# Mutational analysis of an antibody Fv designed against Cro

Target, the DNA-binding transcriptional regulator Cro: MSQTSTFQSLVGYFGTQIKTAELLKVDQATVSGWVRGKHGMSPAVALRAQKLTGGAFTAAQLCPSVFTEPPLDEVASQ

Starting Fv: VH: EVHLVESGGALVKPGGSLKLSCAASGFTFSRHSMSWVRQTPDKRLEWVATIFWYNGDTYYPDSVKGQFTISRDNAKNTLYLQMSSLKSEDTAMYYCSIFRNSGVTYWGQGTSVTVSS VL: DVLMTQTPLSLPVSLGDQASISCKSSQSLLYPNNNENLEWYLQKPGQSPKLLVYKVSNRASGVPDRFSGSGSGTDFTLKISRVEAEDLGTYYCFQNLGNKSAFGGGTKLEIK

The predicted pose of the binder on its target:
Amino acid sequence: MSQTSTFQSLVGYFGTQIKTAELLKVDQATVSGWVRGKHGMSPAVALRAQKLTGGAFTAAQLCPSVFTEPPLDEVASQ
Amino acid sequence: EVHLVESGGALVKPGGSLKLSCAASGFTFSRHSMSWVRQTPDKRLEWVATIFWYNGDTYYPDSVKGQFTISRDNAKNTLYLQMSSLKSEDTAMYYCSIFRNSGVTYWGQGTSVTVSS
Amino acid sequence: DVLMTQTPLSLPVSLGDQASISCKSSQSLLYPNNNENLEWYLQKPGQSPKLLVYKVSNRASGVPDRFSGSGSGTDFTLKISRVEAEDLGTYYCFQNLGNKSAFGGGTKLEIK
Repeated sequence: MSQTSTFQSLVGYFGTQIKTAELLKVDQATVSGWVRGKHGMSPAVALRAQKLTGGAFTAAQLCPSVFTEPPLDEVASQ
Repeated sequence: EVHLVESGGALVKPGGSLKLSCAASGFTFSRHSMSWVRQTPDKRLEWVATIFWYNGDTYYPDSVKGQFTISRDNAKNTLYLQMSSLKSEDTAMYYCSIFRNSGVTYWGQGTSVTVSS
Repeated sequence: DVLMTQTPLSLPVSLGDQASISCKSSQSLLYPNNNENLEWYLQKPGQSPKLLVYKVSNRASGVPDRFSGSGSGTDFTLKISRVEAEDLGTYYCFQNLGNKSAFGGGTKLEIK
């Protein structure tokens, strides 16, 4: 499960790192840092990205430490 | 164990409105996104709405956008579907379900909506 | 909206046959999200749909290993290696993206 591949896909969705930075209201160095794995996306930016992409990228995909749902294991649920 | 129980289905006339409920238990409802799905009499399944748990964002297919409103009450562990301007093509069994990005999901047993003059 | 095209519409079989059901999406699942949210359901008469496979190839709990899912991108397949009587019913694929979810039209698996 690669966070960097998710961010590469997000950049591809918007077109370029520069466009991504502009639309998400961050600087390009921040976007480069996501793609290179230097740091994660903040919760506020993840919510903005979800809204701007119409949910094609969810906040849970972009910032899983904050937005991942609790386990609902199929074995434990039964 | 996960339980989802839909209610509120009825016979309504075209142009009418109806609010469906889904009572949830057995999981942390406030931390899970939820969806509504319907099955029409010809057995087609259609997704009709999703609400995300963390910001309340809602999504709909074009066929019901502006007609249906999904909402939730975390204090009551209840999911809702407000339907307006109902048409005969909205006749279906309506199921609530858990949307999970991680995979495994659950469905209720459904509540029946019939739109007929 | 994403369109899921499922073939065949009806699949008559004899017990013990192999069965194969195809599901094709109008939009690749790889680019905005990988293909992990492609599901298969079986609906038996008088019952609600039941999950068989999630994230393309993972069998749900209690589902026999004669069921296998595969595919990527736009093309997905459910195979049943040896059909048994309890496998009869209607199969649906479901692209469960949350924001643009869509079902296939169904495949009725029935006795020849």

The site spans helical Cro residues, including Tyr13, Leu47, Gln50 and Phe67, and two loop segments, Gly54–Thr58 and Thr68–Val75. Binder residues are marked VH or VL and numbered sequentially along each chain; unmarked residues belong to Cro. All structures and changes in binding are computed, and none has been measured. Each round mutates the current lead, initially the starting Fv, and is compared with it.

## 1. VH Ser102Asp + VL Asn33Asp

The backbone of VH Ser102 hydrogen-bonds to Glu69, and VL Asn33 bonds to Gln61. Predicted affinity is about the same after mutation, and the lead stays. VH Asp102 has no steady contact, while VL Asp33 only grazes Ser5, Thr6 and Ser9. The contacts do not explain why losing both bonds costs so little.

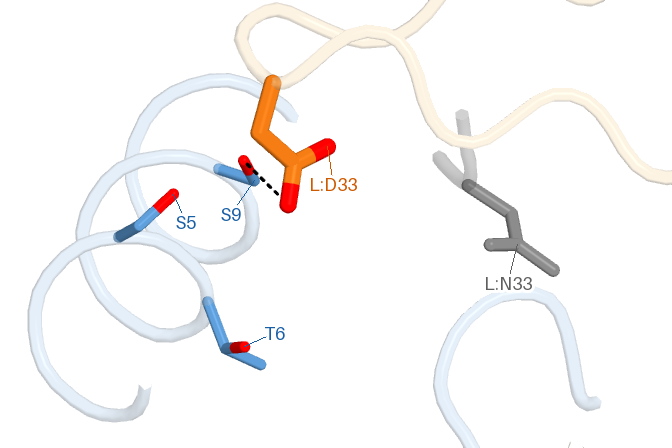
VL Asn33Asp overlaid near Ser5, Thr6 and Ser9, with the old side chain gray, the new one orange and Cro residues blue. Only one of the repeated predictions is pictured each time, with dashes for its possible hydrogen bonds; the discussion ignores those that don't recur across predictions.

## 2. VH Asp57Asn + VH Ile98Thr

VH Asp57 brushes Gln50 and Lys51, and VH Ile98 lies against Leu72. The variant has lower predicted affinity and is set aside. No reliable complex emerges. A smaller, polar threonine may cover Leu72 poorly, although the two mutations cannot be separated.

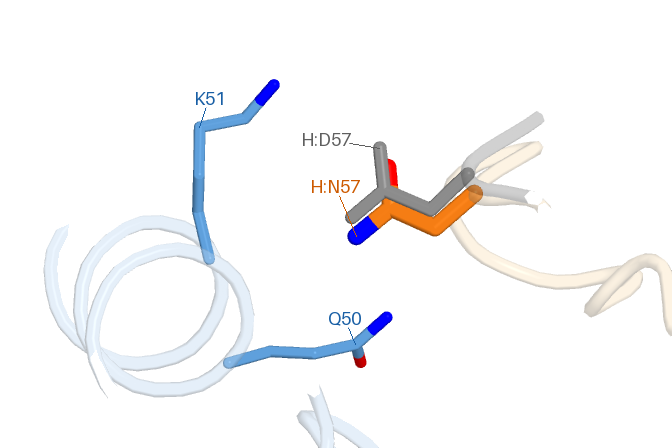
VH Asp57Asn overlaid on the earlier pose beside Gln50 and Lys51.

## 3. VH Asp57Thr + VH Gly103Pro

VH Asp57 sits at the edge of Gln50 and Lys51, while VH Gly103 makes no lasting contact. Predicted affinity is much higher, and this variant becomes the current lead.

VH Thr57 only skims Gln50, and VH Pro103 stays clear of Cro. Elsewhere, VH Trp53 gains a hydrogen bond to the Phe67 backbone and contact with Glu69, while VH Arg100 and VH Asn101 lose their links to Glu69–Pro70. Proline may stiffen CDR-H3, or removing the aspartate's charge may help; neither is tested alone.

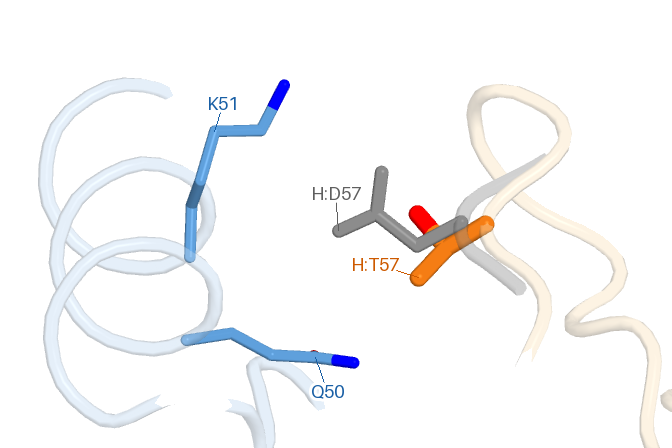
VH Asp57Thr beside Gln50 and Lys51.

## 4. VH Trp53Phe + VH Tyr54Gly

VH Trp53 rests on Phe67 and Glu69 and bonds to the Phe67 backbone. VH Tyr54 covers Leu47, Gln50, Ala59 and Phe67 and hydrogen-bonds to Gln50. The pair gives much lower predicted affinity and an uncertain binding mode. Removing both the indole NH and the tyrosine ring probably leaves this largely hydrophobic patch poorly engaged.

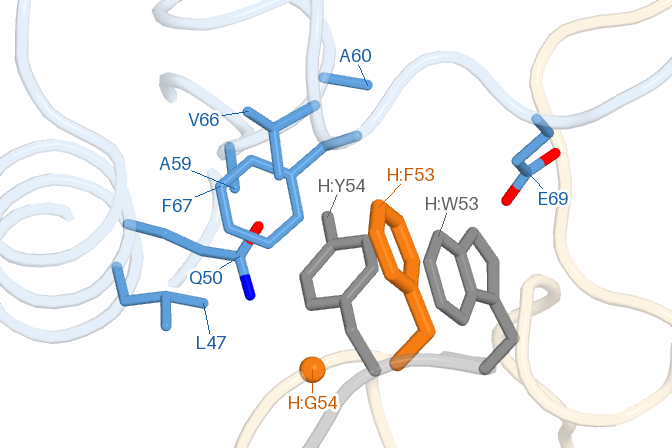
VH Trp53Phe + VH Tyr54Gly near Leu47, Gln50, Phe67 and Glu69.

## 5. VH Arg31Asn + VH Ile98Thr

VH Arg31 contacts Pro70, and VH Ile98 contacts Leu72. Predicted affinity falls sharply, and the Fv cannot be placed with confidence. Both replacements offer less nonpolar surface to this Cro loop, a plausible cause. Both variants carrying VH Thr98 have lost ground, but each has a second mutation.

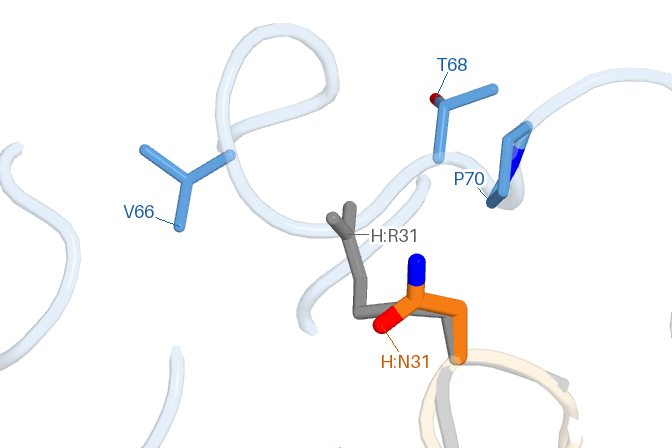
VH Arg31Asn overlaid on the earlier pose near Thr68 and Pro70.

## 6. VH His32Val

VH His32 nestles against Glu69, Pro70 and Leu72 and hydrogen-bonds to the Pro70 backbone. With valine, predicted affinity is much lower, and no dependable pose remains. The short, branched side chain cannot donate that bond and probably lacks the reach to span all three residues.

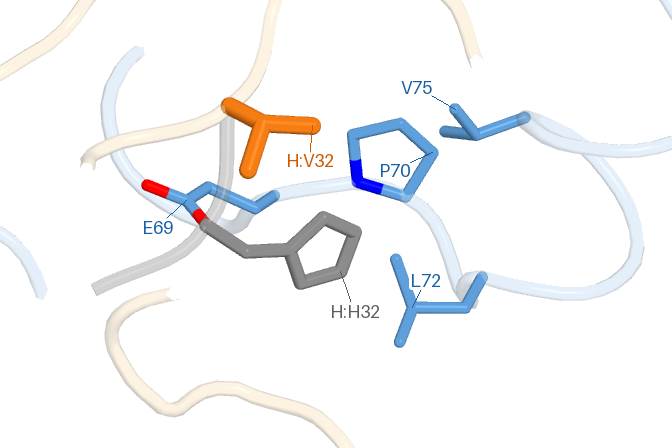
VH His32Val beside Glu69, Pro70 and Leu72.

## 7. VL Asn99Thr

VL Asn99 lies along Gly54 and Gly55, bonding to the Gly54 backbone. A large drop in predicted affinity follows, and the docking becomes uncertain. Threonine is also polar, but its branching next to the main chain may fit badly against the closely approaching glycine loop.

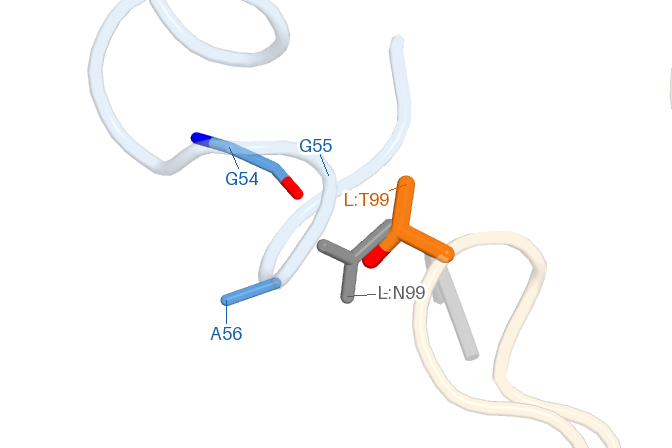
VL Asn99Thr overlaid on the earlier pose beside Gly54, Gly55 and Ala56.

## 8. VH Arg31Lys + VL Asn33Lys

VH Arg31 touches Pro70. In the current lead, VL Asn33 bonds to the Ala56 backbone and leans on Phe57. The two lysines give far lower predicted affinity, without a well-defined complex. Either could be responsible: lysine retains arginine's charge but lacks its flat guanidinium group, and it may be too long for the spot beside Phe57.

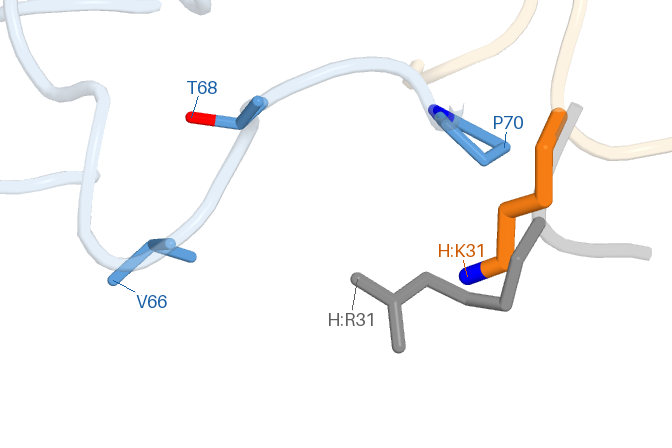
VH Arg31Lys near Val66, Thr68 and Pro70.

## 9. VH Ser33Asp + VH Tyr54Asn

VH Ser33 lightly contacts Glu69, and VH Tyr54 spans Leu47, Gln50, Ala59 and Phe67. Predicted affinity is much lower, with no trustworthy pose. Aspartate may repel Glu69, and asparagine offers little to cover the hydrophobic residues; their separate effects are unknown.

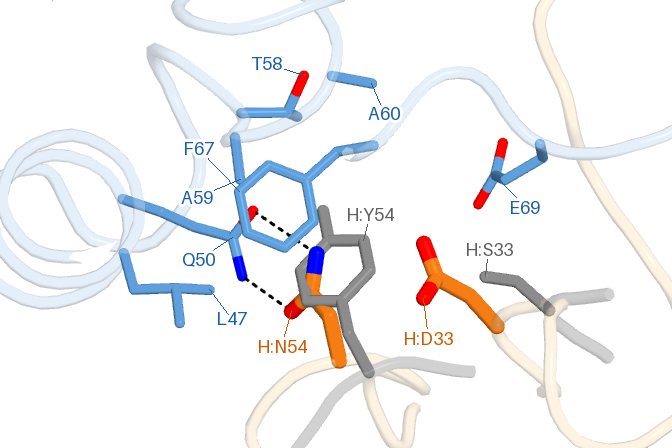
VH Ser33Asp + VH Tyr54Asn near Leu47, Gln50, Phe67 and Glu69.

## 10. VL Asn33His

VL Asn33 contacts Phe57 and bonds to the Ala56 backbone. Histidine gives higher predicted affinity, and the variant becomes the current lead. VL His33 keeps both interactions and adds a hydrogen bond to Gln61. Its compact ring probably suits Phe57 while supplying polar atoms, without the full charge of the aspartate or lysine tried earlier.

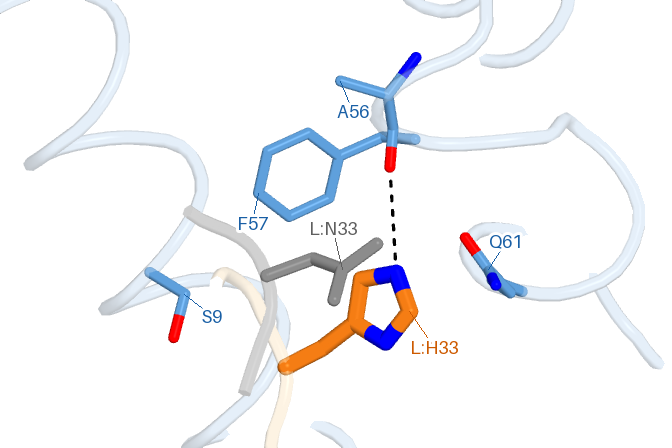
VL Asn33His among Ala56, Phe57 and Gln61.

## 11. VH Tyr54Leu

VH Tyr54 bonds to Gln50 and sits against Leu47, Ala59 and Phe67. Predicted affinity is far lower with leucine, and the binding mode is unresolved. Hydrophobicity alone appears insufficient. Together with the glycine and asparagine variants, this suggests that the patch needs a broad aromatic ring.

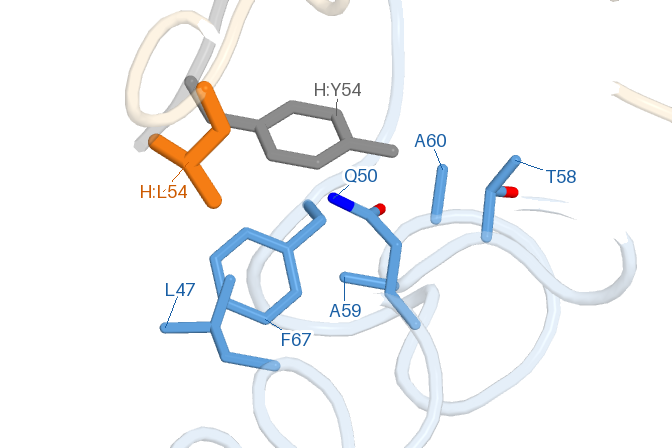
VH Tyr54Leu near Leu47, Gln50, Ala59 and Phe67.

## 12. VL Asn99Phe

VL Asn99 touches Gly55 and bonds to the Gly54 backbone. The mutation yields higher predicted affinity and is carried forward.

VL Phe99 reaches Gln50 and Thr58 and forms a backbone-to-backbone hydrogen bond with Gly55. VH Phe52 moves from Thr58 to Leu47 and Gln50, while VH Tyr54 releases Gln50. The ring probably buries more surface without threonine's branching near the backbone. Neither the asparagine's bond nor the tyrosine's bond to Gln50 appears essential.

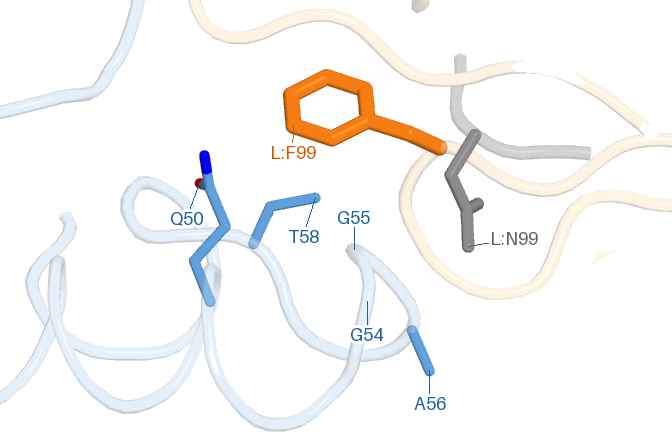
VL Asn99Phe near Gln50, Gly55 and Thr58.

## 13. VH Arg31Ala

VH Arg31 lies against Pro70. Alanine leaves predicted affinity much lower, and no convincing complex forms in the model. This single mutation shows that the arginine matters, probably because its long side chain and flat tip fit along the proline.

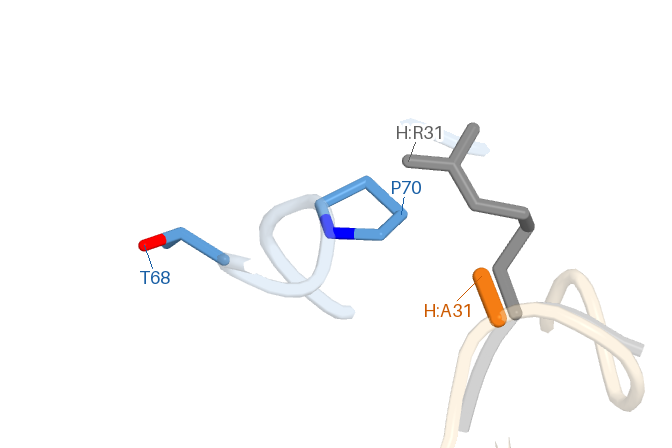
VH Arg31Ala overlaid on the earlier pose near Thr68 and Pro70.

## 14. VH Ser33Arg

VH Ser33 makes only a glancing contact with Glu69. Predicted affinity is much lower with arginine. VH Arg33 forms a salt bridge and a backbone hydrogen bond with Glu69, but the pose shifts. VH Tyr54 gains Pro43 and Val66, while VH Phe52 loses Gln50 and VH Tyr59 loses Gly54 and Gly55. Accommodating the bulk apparently costs more than the charge pair returns.

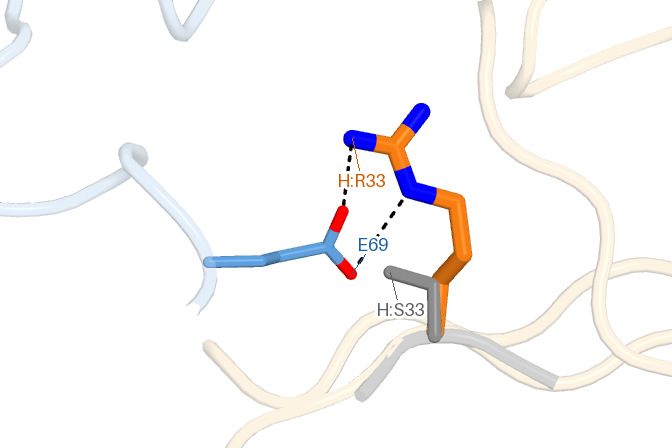
VH Ser33Arg beside Glu69, with the earlier binder overlaid on the new pose.

## 15. VH Ile98Leu + VH Arg100Leu

VH Ile98 contacts Leu72, and VH Arg100 has no steady partner in the current lead. Predicted affinity is higher, so both mutations are retained.

VH Leu98 still meets Leu72, and VH Leu100 makes no lasting contact. Glu69 gains hydrogen bonds from VH His32 and from both the backbone and side chain of VH Ser33. The pair may help indirectly by letting CDR-H1 settle against Glu69, but neither mutation can be credited alone.

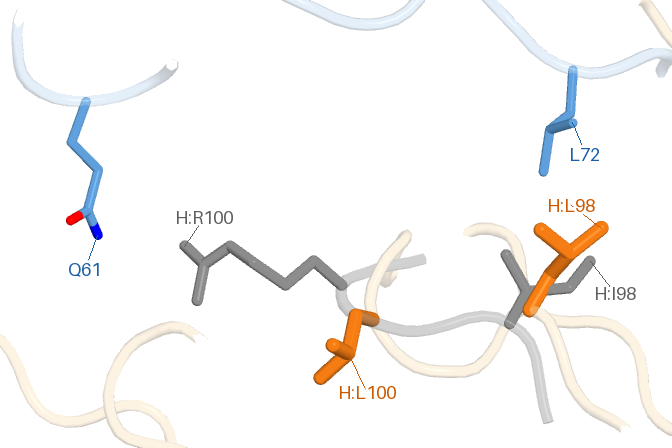
VH Ile98Leu + VH Arg100Leu, shown with Gln61 and Leu72.

## 16. VH Leu98Tyr

VH Leu98 rests against Leu72. Tyrosine gives lower predicted affinity and is not kept. VH Tyr98 maintains that contact and bonds to Glu69, but VH Trp53 loses its bond to the Phe67 backbone, VH Asn101 leaves Leu72, and VL Leu97 leaves Ala56. The larger ring probably disturbs a fit suited to a medium aliphatic residue.

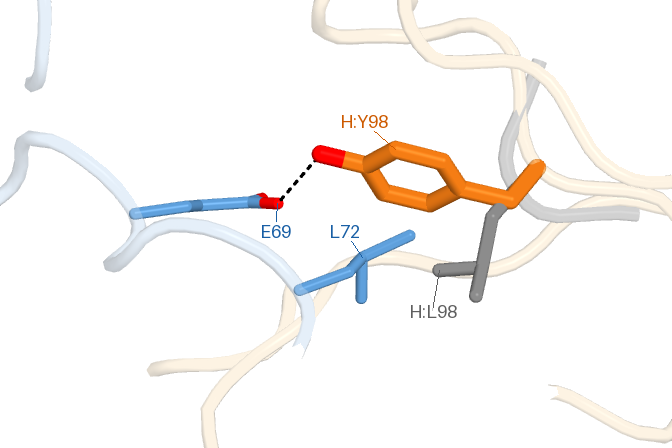
VH Leu98Tyr beside Glu69 and Leu72.

## 17. VH Arg31Asn + VH Val104Trp

VH Arg31 now bonds to the Thr68 backbone as well as contacting Pro70, and VH Val104 touches Leu72. The result is lower predicted affinity, and the lead is unchanged. VH Asn31 only brushes Glu69, and VH Trp104 grazes Pro71 and Leu72. The VH Trp53 bond to Phe67 and the VH Asn101 contact with Leu72 also disappear. Asparagine seems too short and tryptophan may be too bulky, though their effects are not separated.

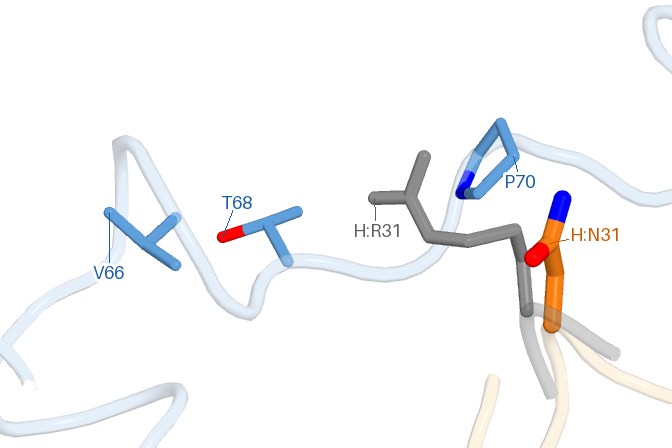
VH Arg31Asn near Val66, Thr68 and Pro70.

## 18. VH His32Lys

VH His32 contacts Glu69, Pro70 and Leu72, bonding to Glu69 and the Pro70 backbone. Predicted affinity is essentially unchanged, so histidine stays. VH Lys32 preserves the packing and the Pro70 bond and forms a salt bridge with Glu69, while VH Phe52 gains Ala59. Unlike valine, lysine appears to have the necessary reach and a donor, but its charge brings no clear benefit.

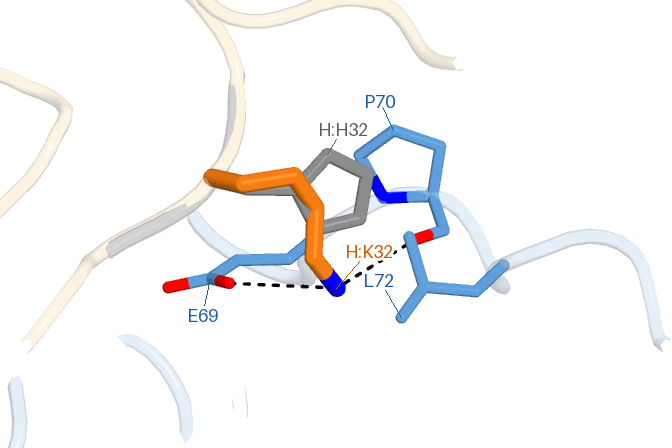
VH His32Lys beside Glu69, Pro70 and Leu72.

## Final design and requirements of the site

The best design is the lead from round 15: VH: EVHLVESGGALVKPGGSLKLSCAASGFTFSRHSMSWVRQTPDKRLEWVATIFWYNGTTYYPDSVKGQFTISRDNAKNTLYLQMSSLKSEDTAMYYCSLFLNSPVTYWGQGTSVTVSS VL: DVLMTQTPLSLPVSLGDQASISCKSSQSLLYPHNNENLEWYLQKPGQSPKLLVYKVSNRASGVPDRFSGSGSGTDFTLKISRVEAEDLGTYYCFQNLGFKSAFGGGTKLEIK

It carries VH Asp57Thr + VH Ile98Leu + VH Arg100Leu + VH Gly103Pro + VL Asn33His + VL Asn99Phe. Its predicted affinity is much higher than that of the starting Fv, and its interface is modelled with confidence.

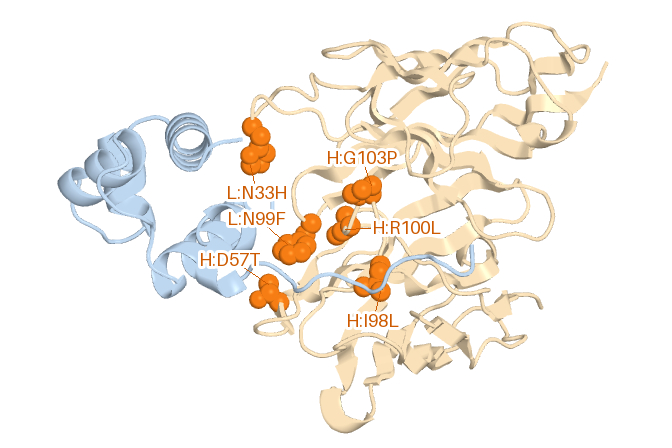
The final complex, with Cro pale blue, the Fv pale orange and side chains that differ from the start as orange spheres.

Along Thr68–Leu72, the predictions favor arginine at VH 31, a donor with enough reach, such as histidine or lysine, at VH 32, and a small serine at VH 33 facing Glu69. Leu72 is best served by a medium aliphatic residue at VH 98, alongside VH Phe27, VH Val104 and VH Tyr106. The Leu47–Phe67 patch favors the aromatic run of VH Phe52, VH Trp53 and VH Tyr54, with the clearest evidence for the tyrosine.

Around Gly54–Thr58, the predictions favor phenylalanine at VL 99 and histidine at VL 33, both pairing surface contact with a hydrogen bond to Cro's backbone. The pairs VH Thr57 + VH Pro103 and VH Leu98 + VH Leu100 are worth keeping together, although their benefit seems indirect.

The predictions argue against shortening VH Arg31, replacing the ring of VH Tyr54, placing valine at VH 32 or threonine at VL 99, and adding bulk at VH 33 or VH 98. They give no reward for an extra salt bridge or hydrogen bond to Glu69 when it disrupts the surrounding fit.